Engineer: The target is arsenate reductase from Pseudomonadota: MDLTLWHNPRCSKSREAGKLLADRGVAHAIRLYLKEPPSAEEVMGLANRIGRPVSEIVRTKEKAYRALGLAAADDAALAMAISETPVLLERPILDDGRRAVIGRPPEDILTLN

The starting design is an antibody Fv: VH: QVQLQESGPGLVKPSETLSLTCTVSGFSLSNSSVHWVRQAPGKGLEWLGVIIGLRNTAYNTPFTSRLTISVDTSKNQFSLKLSSVTAADTAVYYCARSLTTYLPHWGQGTLVTVSS VL: EIVLTQSPDFQSVTPKEKVTITCRASQSDDIYIHWYQQKPDQSPKLLIKHDSTLESGIPSRFSGSGSGTDFTLTINSLEAEDAATYYCQQSDKYPVTFGQGTKLEIK

Predicted complex (target, then binder):
Amino acid sequence: MDLTLWHNPRCSKSREAGKLLADRGVAHAIRLYLKEPPSAEEVMGLANRIGRPVSEIVRTKEKAYRALGLAAADDAALAMAISETPVLLERPILDDGRRAVIGRPPEDILTLN
Amino acid sequence: QVQLQESGPGLVKPSETLSLTCTVSGFSLSNSSVHWVRQAPGKGLEWLGVIIGLRNTAYNTPFTSRLTISVDTSKNQFSLKLSSVTAADTAVYYCARSLTTYLPHWGQGTLVTVSS
Amino acid sequence: EIVLTQSPDFQSVTPKEKVTITCRASQSDDIYIHWYQQKPDQSPKLLIKHDSTLESGIPSRFSGSGSGTDFTLTINSLEAEDAATYYCQQSDKYPVTFGQGTKLEIK
């Protein structure tokens, strides 16, 4: 399985997830999603692999969340908002292409095999 | 439908090991974290630890030397063992399931009394 | 460790009143607060997740808000069945921590 860590290097939880993988010798790719934003389709795919609605992978504390009125938005609108404003994506996420998990706390990424 | 049910002896003698099981159904064990939380009579909720998926554990600091959490996937059971118990370990013990940061599913709880 | 301090510890309330319970976190670092209701001899029941999102099946008189270190649970127009102990919780950083609880009783 090819693992991808959806990563923001400025985020302490995201860095800690990377360290957990490195300490265990787990090979993975890094997706710097702020530099390479996901499409709305990729966001929907992430939500599906996590098994939760898009509303649970959006960062509700970001200024853009309130500015765009996202509390009332459906999953399609949220996925589009994340694709256009990628800081809205919750992180870190560990993704093996079949399942994904949000690392909050970072140790939760260890639910992936 | 998600279910969790704690079971084990209601009475444990001081210095012995408290041993509980949590029998579960309705969710994927490999995709979940199962937490143990206790509540002394008339007191608040105290987190003991978690098993993350099938292998990895984290324990609350006061319990790191006494607590073991494990899983038997063939029986759909999670286990808690707390060694060297005292009267201070008398509590209702809960198992609870998470997929994310919150705990939507709890067992009914089981009272364990530590007494001579 | 993130310590959650609730206020008040206890409140005697009249039906139909608005009740506000606070939860203060010892750190402001990017955490979500979840709220639980616990009635005597029952397990905790999730009310609010991620600061303000109402769990399915929970009456709309319950709401949550807050940011940074200061979070609130609000019950608009209290009902008798809302007499219970309420806890806030975080698990963004292990160990998972709960507030000490707020007991509401009906006058």
């Amino acid at each position: 399985m090819d693992l991808t860590l959806w990563h923001n290097p400025r985020c302490s939880k995201s860095r800690e997830a990377g360290k957990l993988l490195a300490d265990r010798g787990v090979a993975h790719a890094i997706r710097l999603y702020l530099k390479e934003p996901p499409s709305a389709e990729e966001v929907m795919g992430l939500a599906n692999r996590i098994g939760r609605p898009v509303s649970e992978i959006v960062r509700t504390k970001e200024k853009a969340y309130r500015a765009l009125g996202l509390a009332a938005a459906d999953d399609a609108a949220l996925a589009m908002a994340i694709s256009e404003t990628p800081v809205l994506l919750e992180r870190p996420i560990l993704d093996d292409g079949r399942r994904a998990v949000i690392g909050r706390p970072p140790e939760d990424i260890l639910t992936l095999n | 439908q998600v279910q969790l049910q704690e079971s084990g002896p209601g009475l444990v003698k001081p210095s012995e090991t408290l041993s509980l099981t949590c029998t579960v159904s309705g969710f994927s064990l490999s995709n979940s974290s199962v937490h143990w939380v206790r509540q002394a009579p008339g007191k608040g909720l105290e987190w003991l630890g978690v098993i993350i998926g099938l292998r990895n554990t984290a324990y609350n600091t006061p319990f790191t030397s006494r607590l073991t959490i494990s899983v038997d996937t063939s029986k759909n059971q999670f286990s808690l063992k707390l060694s060297s118990v005292t009267a201070a370990d008398t509590a209702v013990y809960y198992c609870a399931r998470s997929l994310t940061t919150y705990l939507p599913h709890w067992g009914q709880g089981t009272l364990v009394t530590v007494s001579s | 460790e993130i310590v959650l301090t609730q206020s008040p510890d206890f409140q005697s309330v009249t039906p139909k009143e608005k009740v506000t319970i606070t939860c203060r976190a010892s750190q402001s670092d990017d955490i979500y607060i979840h709220w639980y209701q616990q009635k005597p001899d029952q397990s905790p029941k999730l009310l609010i997740k991620h600061d303000s999102t109402l769990e399915s099946g929970i009456p709309s008189r319950f709401s949550g808000s807050g940011s940074g270190t200061d979070f609130t649970l609000t019950i608009n127009s209290l009902e008798a069945e809302d007499a219970a102990t309420y806890y806030c919780q975080q698990s963004d950083k292990y160990p998972v921590t709960f507030g000490q609880g707020t007991k509401l009783e009906i006058k």

How does it sit on the target?

Analyst: The structures and binding outcomes here all come from computed models of the complex, not from measurements. Numbering is sequential along each chain.

The light chain brings acidic side chains to a basic patch. Light D30 in CDR-L1 forms salt bridges with target R59, R91 and R104, light D92 in CDR-L3 also pairs with R104, and light D51 in CDR-L2 pairs with target K61. Heavy I52 and light Y94 meet the acidic target residues E107 and D108, while heavy Y102 hydrogen-bonds to target R52 and E56.

Engineer: As a first step, are heavy Y102E and light I31E together tolerated without loss of affinity?

Analyst: Yes, predicted affinity is about unchanged. Heavy E102 gives up the tyrosine's hydrogen bonds and sits near the like charge of target E56. Light E31 keeps the backbone hydrogen bond to target K61 and gains a salt bridge with target K13, though light D30 loses its backbone bond to K13. Gains and losses may cancel. The starting design remains the parent sequence, on which the next step builds.

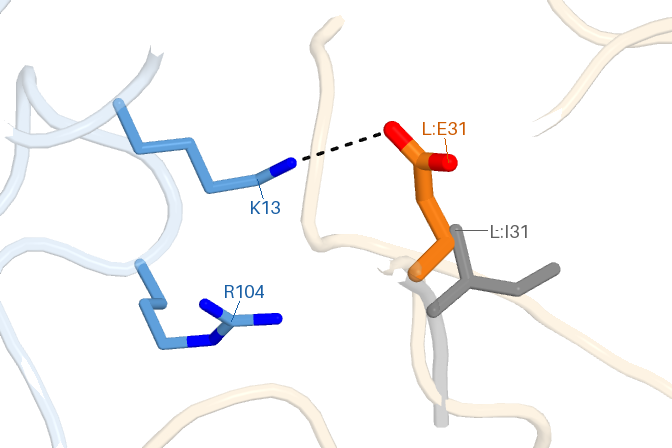
Light I31E is shown near target K13 and R104, with the old side chain gray, the new one orange and target residues blue. The close-ups each come from a single predicted structure, whose polar contacts are dashed; the text counts only contacts that most of the models share.

Engineer: If heavy A58K is made, does binding suffer?

Analyst: No, predicted binding actually improves. The alanine in CDR-H2 has no steady contact with the target, whereas the longer lysine lies against target E107 and forms a salt bridge with it. Matching that negative charge probably explains the gain. Heavy K58 joins the parent sequence.

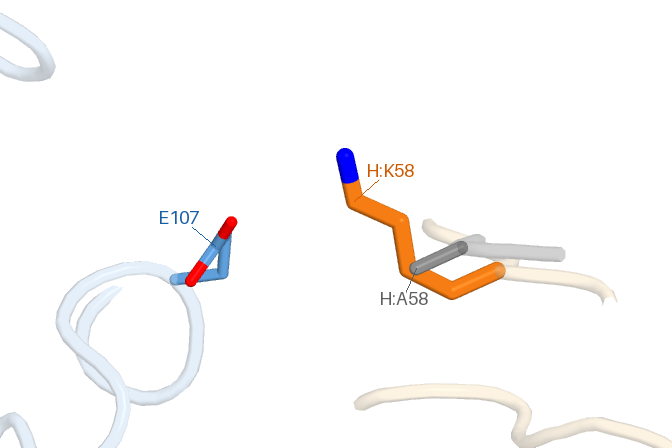
Heavy A58K is shown with target E107.

Engineer: Is the binder improved by heavy I52N?

Analyst: It appears not; predicted binding hardly changes. The isoleucine in CDR-H2 rests on target E107 and D108, while the asparagine rests on target T111. Heavy K58 loses its salt bridge, and heavy N31 and N56 lose packing, but light D29 gains hydrogen bonds to target S12 and K13, which may compensate. The replacement is not kept.

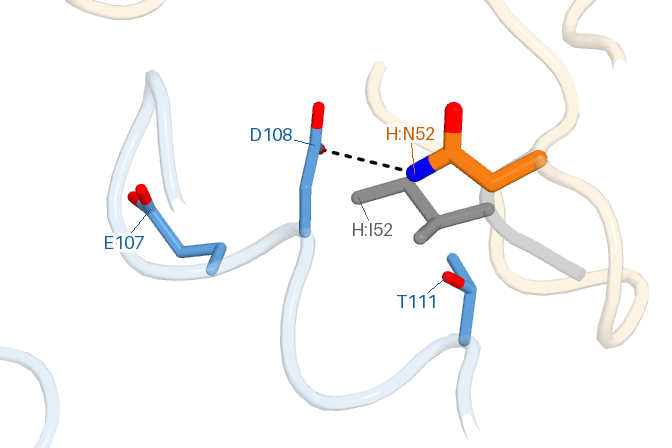
Heavy I52N is shown with target E107, D108 and T111.

Engineer: Is heavy L99K neutral as far as binding goes?

Analyst: Yes, it is predicted to be neutral. The leucine in CDR-H3 only grazes target R52, and the lysine only grazes target I50 and D108, without a salt bridge. Merely being near an acidic residue seems insufficient, and heavy L99 stays.

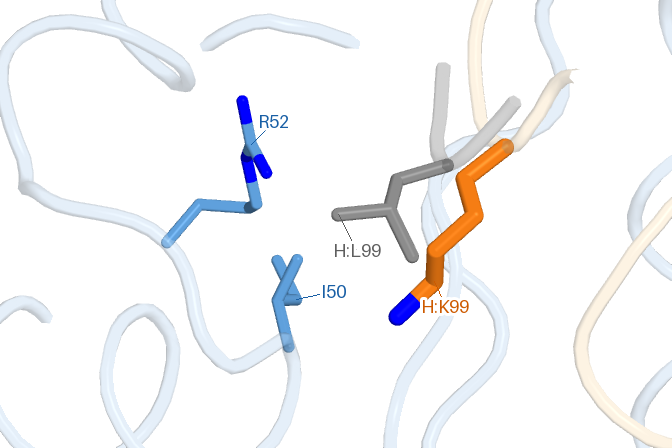
Heavy L99K is shown with target I50 and R52.

Engineer: Is the version with heavy N56L and light D30K a better binder than the parent sequence?

Analyst: No, it is predicted to be a far poorer binder. Light K30 keeps a backbone hydrogen bond to target R104 but loses the one to target K13 and all the aspartate's salt bridges. Heavy L56 in CDR-H2 no longer packs against target L110, and heavy N31 loses its packing on target R99. A positive charge among arginines is the likelier cause, although this step cannot separate the replacements. Neither is kept.

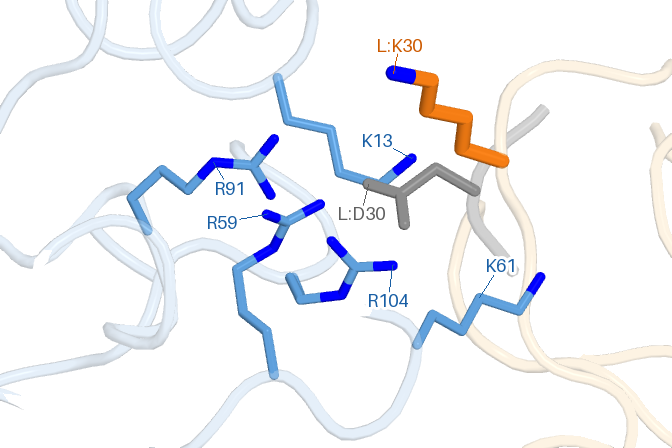
Light D30K is shown with target K13, R59, K61, R91 and R104.

Engineer: Would a variant with light S91M and Y94R bind better or worse than the parent sequence?

Analyst: Far worse, by prediction. In CDR-L3, light position 91 just brushes target R104 and P105 with either side chain. Light R94 forms salt bridges with target E107 and D108, but the tyrosine's packing on E107 goes, as does the heavy K58 salt bridge. The arginine may compete with that lysine, or the methionine may fit poorly. The new charge pairs do not secure a gain, and both replacements are dropped.

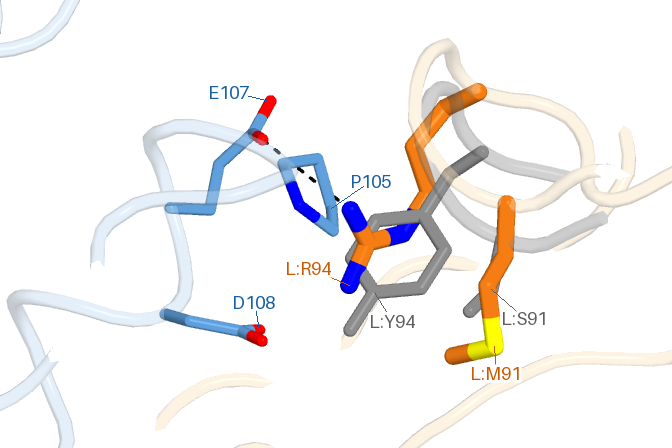
Light Y94R and S91M are shown with target P105, E107 and D108.

Engineer: Is light D30W tolerated without loss of affinity?

Analyst: No, predicted affinity falls sharply. Tryptophan lies against target R59, K61 and E62 and keeps the backbone bond to target R104, but it cannot form the aspartate's salt bridges. This replacement stands alone, so it suggests that added bulk is no substitute for negative charge here. Light D30 stays.

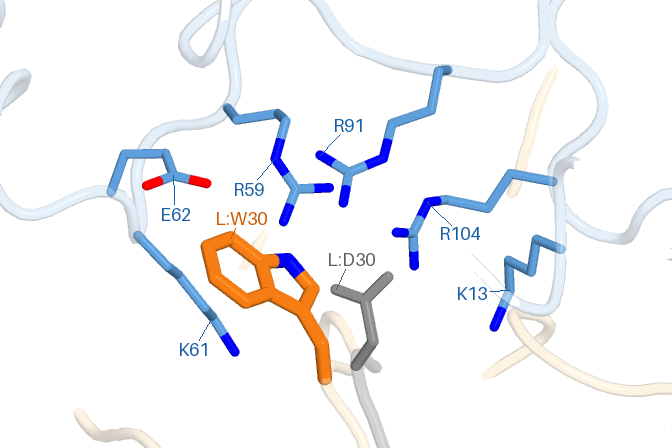
Light D30W is shown with target K13, R59, K61, E62, R91 and R104.

Engineer: If light D92T is made, does binding suffer?

Analyst: Yes, predicted binding suffers badly. The aspartate packs against target K13 and pairs with target R104. With threonine, the antibody cannot be placed reliably on the target, so there are no new contacts to interpret. Loss of the charge pair is a plausible cause, and the parent sequence stands.

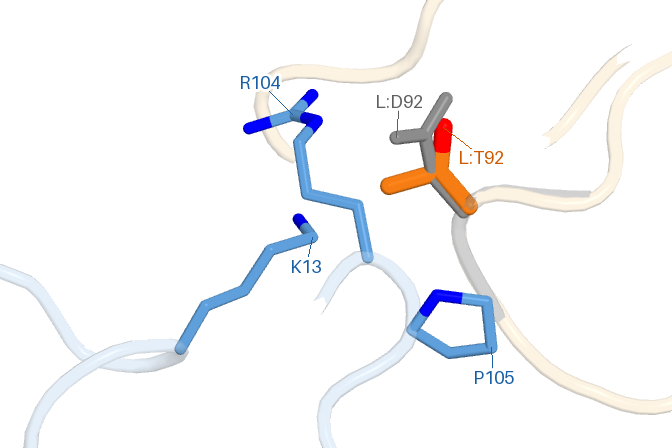
Light D92T is laid onto the parent sequence's pose, beside target K13, R104 and P105.

Engineer: Is the binder improved by combining heavy N31R, heavy T101V and light D29R?

Analyst: It appears not; predicted binding worsens greatly. In the parent sequence, heavy N31 in CDR-H1 hydrogen-bonds to target R99, heavy T101 in CDR-H3 rests on target R104, and light D29 in CDR-L1 skims target S12 and K13. The variant has no dependable modelled pose. Both new arginines could be repelled by basic target residues, but no single replacement can be blamed, and none is kept.

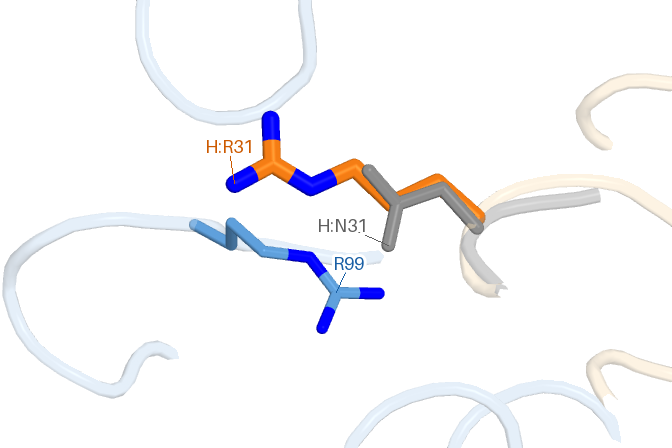
Heavy N31R is laid onto the parent sequence's pose, beside target R99.

Engineer: Is light D51N a neutral change?

Analyst: No, it is predicted to be detrimental. Asparagine is close to aspartate in shape but has no charge, and the salt bridge with target K61 fades to a marginal contact. Light D30 picks up a bridge to K61, apparently without making up the loss. Light D51 is retained.

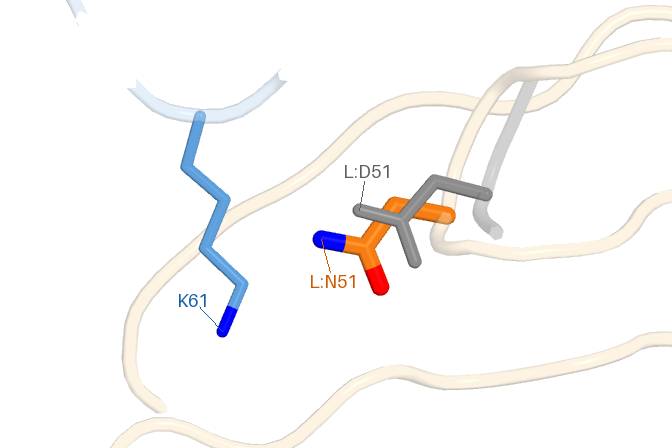
Light D51N is shown with target K61.

Engineer: Is the heavy S30F version a better binder than the parent sequence?

Analyst: No, they are predicted to be on par. The serine in CDR-H1 makes only faint contact with target R99 and T111. Phenylalanine hydrogen-bonds to R99 through its own backbone, so the ring itself seems to add little. The serine stays.

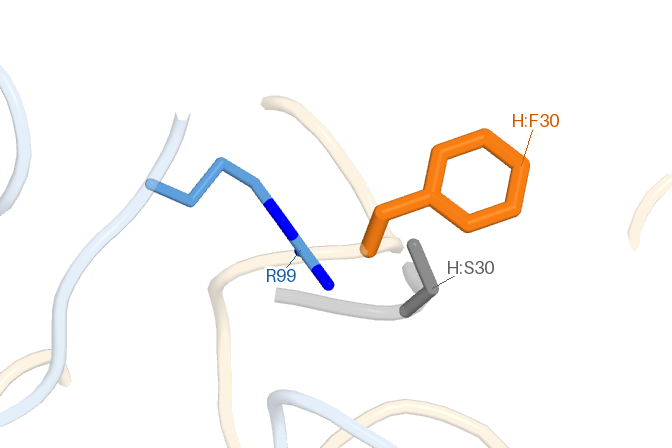
Heavy S30F is shown with target R99.

Engineer: Would the light D92L variant bind better or worse than the parent sequence?

Analyst: It is expected to bind far worse. Leucine cannot make the salt bridge with target R104, and the modelled placement is too uncertain to read. A hydrophobic side chain fares like the polar threonine, which points toward the missing charge. The replacement is discarded.

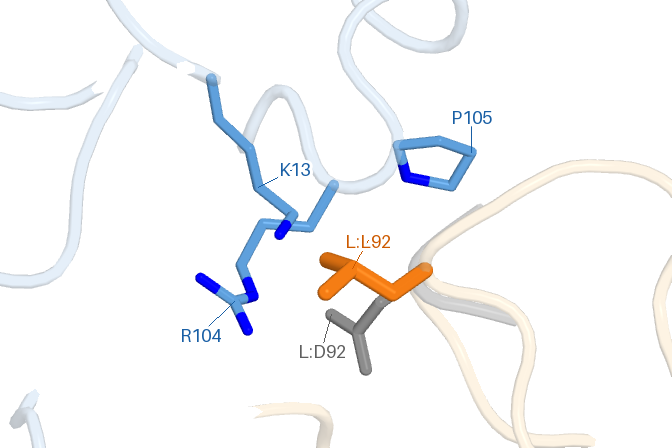
Light D92L is laid onto the parent sequence's pose, beside target K13, R104 and P105.

Engineer: Are light D30A and K93E together tolerated without loss of affinity?

Analyst: No, much of the predicted affinity is lost. Alanine removes the carboxylate that engages target R59, R91 and R104, while the original light K93 in CDR-L3 scarcely reaches target P105. No trustworthy pose emerges. The other replacements at light position 30 make the lost aspartate the main suspect, though light K93E may contribute. Neither carries forward.

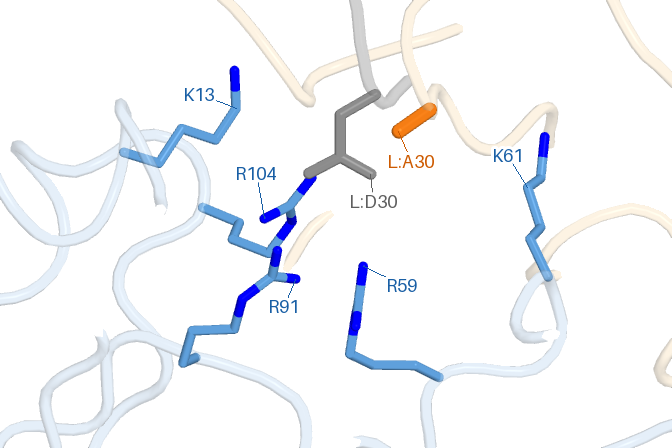
Light D30A is shown with target K13, R59, K61, R91 and R104.

Engineer: If heavy G53Y and light I31V are made, does binding suffer?

Analyst: No, it is predicted to improve. The glycine in CDR-H2 hardly meets target T111, whereas tyrosine packs against target V101 and T111. Light V31 keeps the backbone bond to target K61.

The surroundings shift too. Heavy N31 gains a backbone bond to target R52 and heavy I52 reaches target T111, while heavy N31, N56 and T101 lose packing and heavy R55 nears the like charge of target R99. The ring's added surface is a plausible source of the gain, but this step does not isolate it. Both replacements enter the parent sequence.

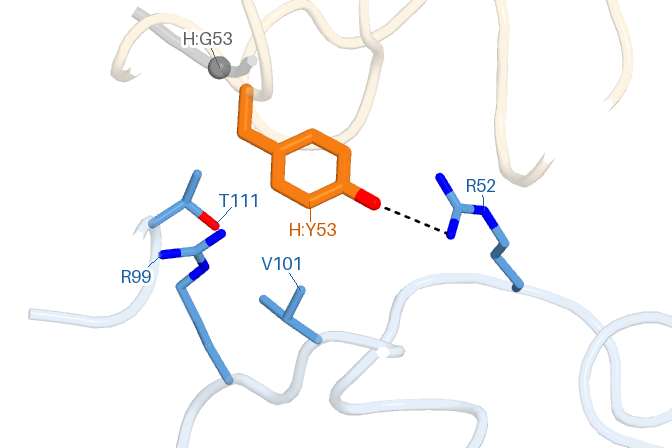
Heavy G53Y is shown with target R52, R99, V101 and T111, with the old binder laid onto the new pose.

Engineer: Is the binder improved by light D92S?

Analyst: It appears not; computed binding is far weaker. The aspartate's contacts with target K13 and R104 give way to a complex with no reliable arrangement. Small, polar serine does as poorly as threonine and leucine, so charge probably matters more than size here. Light D92 remains.

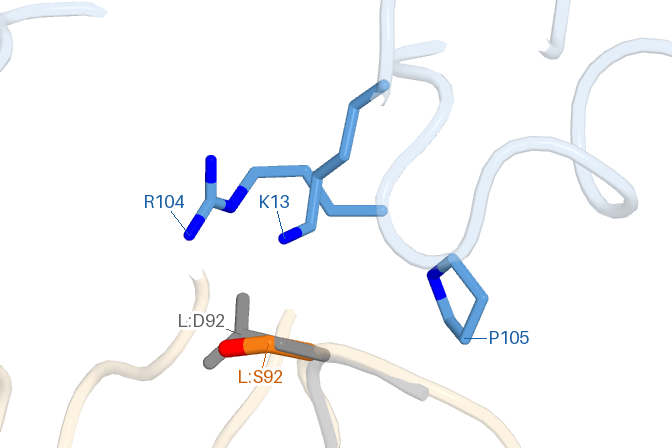
Light D92S is laid onto the parent sequence's pose, beside target K13, R104 and P105.

Engineer: Is the combination of heavy S33L, heavy S98K and light V31I neutral for binding?

Analyst: No, it is predicted to be beneficial. Neither serine has a lasting target contact. Heavy L33 in CDR-H1 now packs against target D108, and heavy K98 in CDR-H3 forms a salt bridge with D108 and a hydrogen bond to the backbone of target R104. Light I31 restores the starting residue, with the same backbone bond to target K61.

Heavy I52 shifts from target D108 and T111 to E107 and L110, heavy Y53 gains a hydrogen bond to target N113, and heavy N31 loses its bond to target R52. Fuller engagement of target D108 may explain the gain, although the credit cannot be divided. All three replacements are kept.

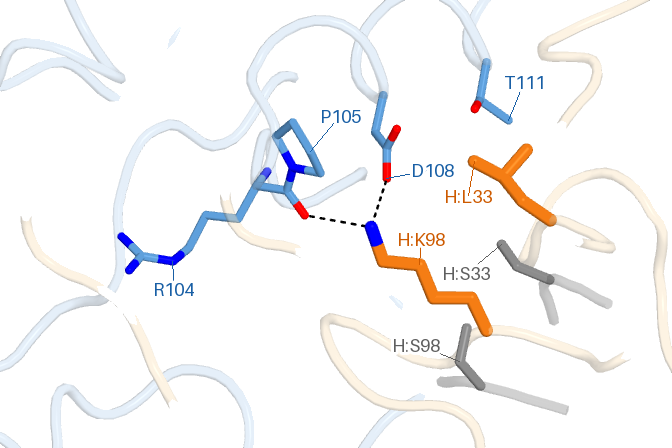
Heavy S98K and S33L are shown with target R104, P105, D108 and T111.

Engineer: Which design is best overall?

Analyst: The one from that step: VH: QVQLQESGPGLVKPSETLSLTCTVSGFSLSNSLVHWVRQAPGKGLEWLGVIIYLRNTKYNTPFTSRLTISVDTSKNQFSLKLSSVTAADTAVYYCARKLTTYLPHWGQGTLVTVSS VL: EIVLTQSPDFQSVTPKEKVTITCRASQSDDIYIHWYQQKPDQSPKLLIKHDSTLESGIPSRFSGSGSGTDFTLTINSLEAEDAATYYCQQSDKYPVTFGQGTKLEIK

It differs from the start by heavy S33L, G53Y, A58K and S98K. Its predicted binding is far better than the starting design's, and its interface is modelled with confidence.

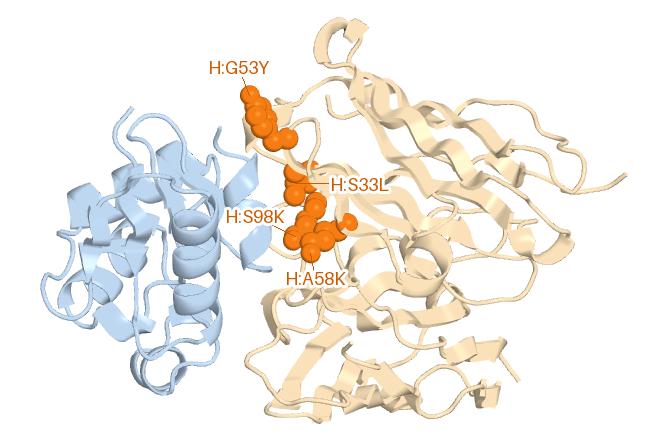
The whole final complex is shown with the target pale blue, the binder pale orange and the side chains that differ from the start as orange spheres.

Engineer: What does this target want from a binder?

Analyst: The predictions favor matching charges on both its basic and its acidic patch. Aspartates at light 30, 51 and 92 suit target R59, K61, R91 and R104, and lysines at heavy 58 and 98 suit target E107 and D108. Around these, they favor packing from leucine at heavy 33 and tyrosines at heavy 53 and light 94, although the evidence for those positions and heavy 98 comes only from combined replacements. Heavy 30, 52 and 99 tolerate the alternatives tried, without gain.

The predictions argue against removing those light-chain aspartates, even for a similar shape or a larger surface. They also suggest avoiding positive charges facing the basic patch, and new salt bridges that come at the expense of existing packing and charge pairs.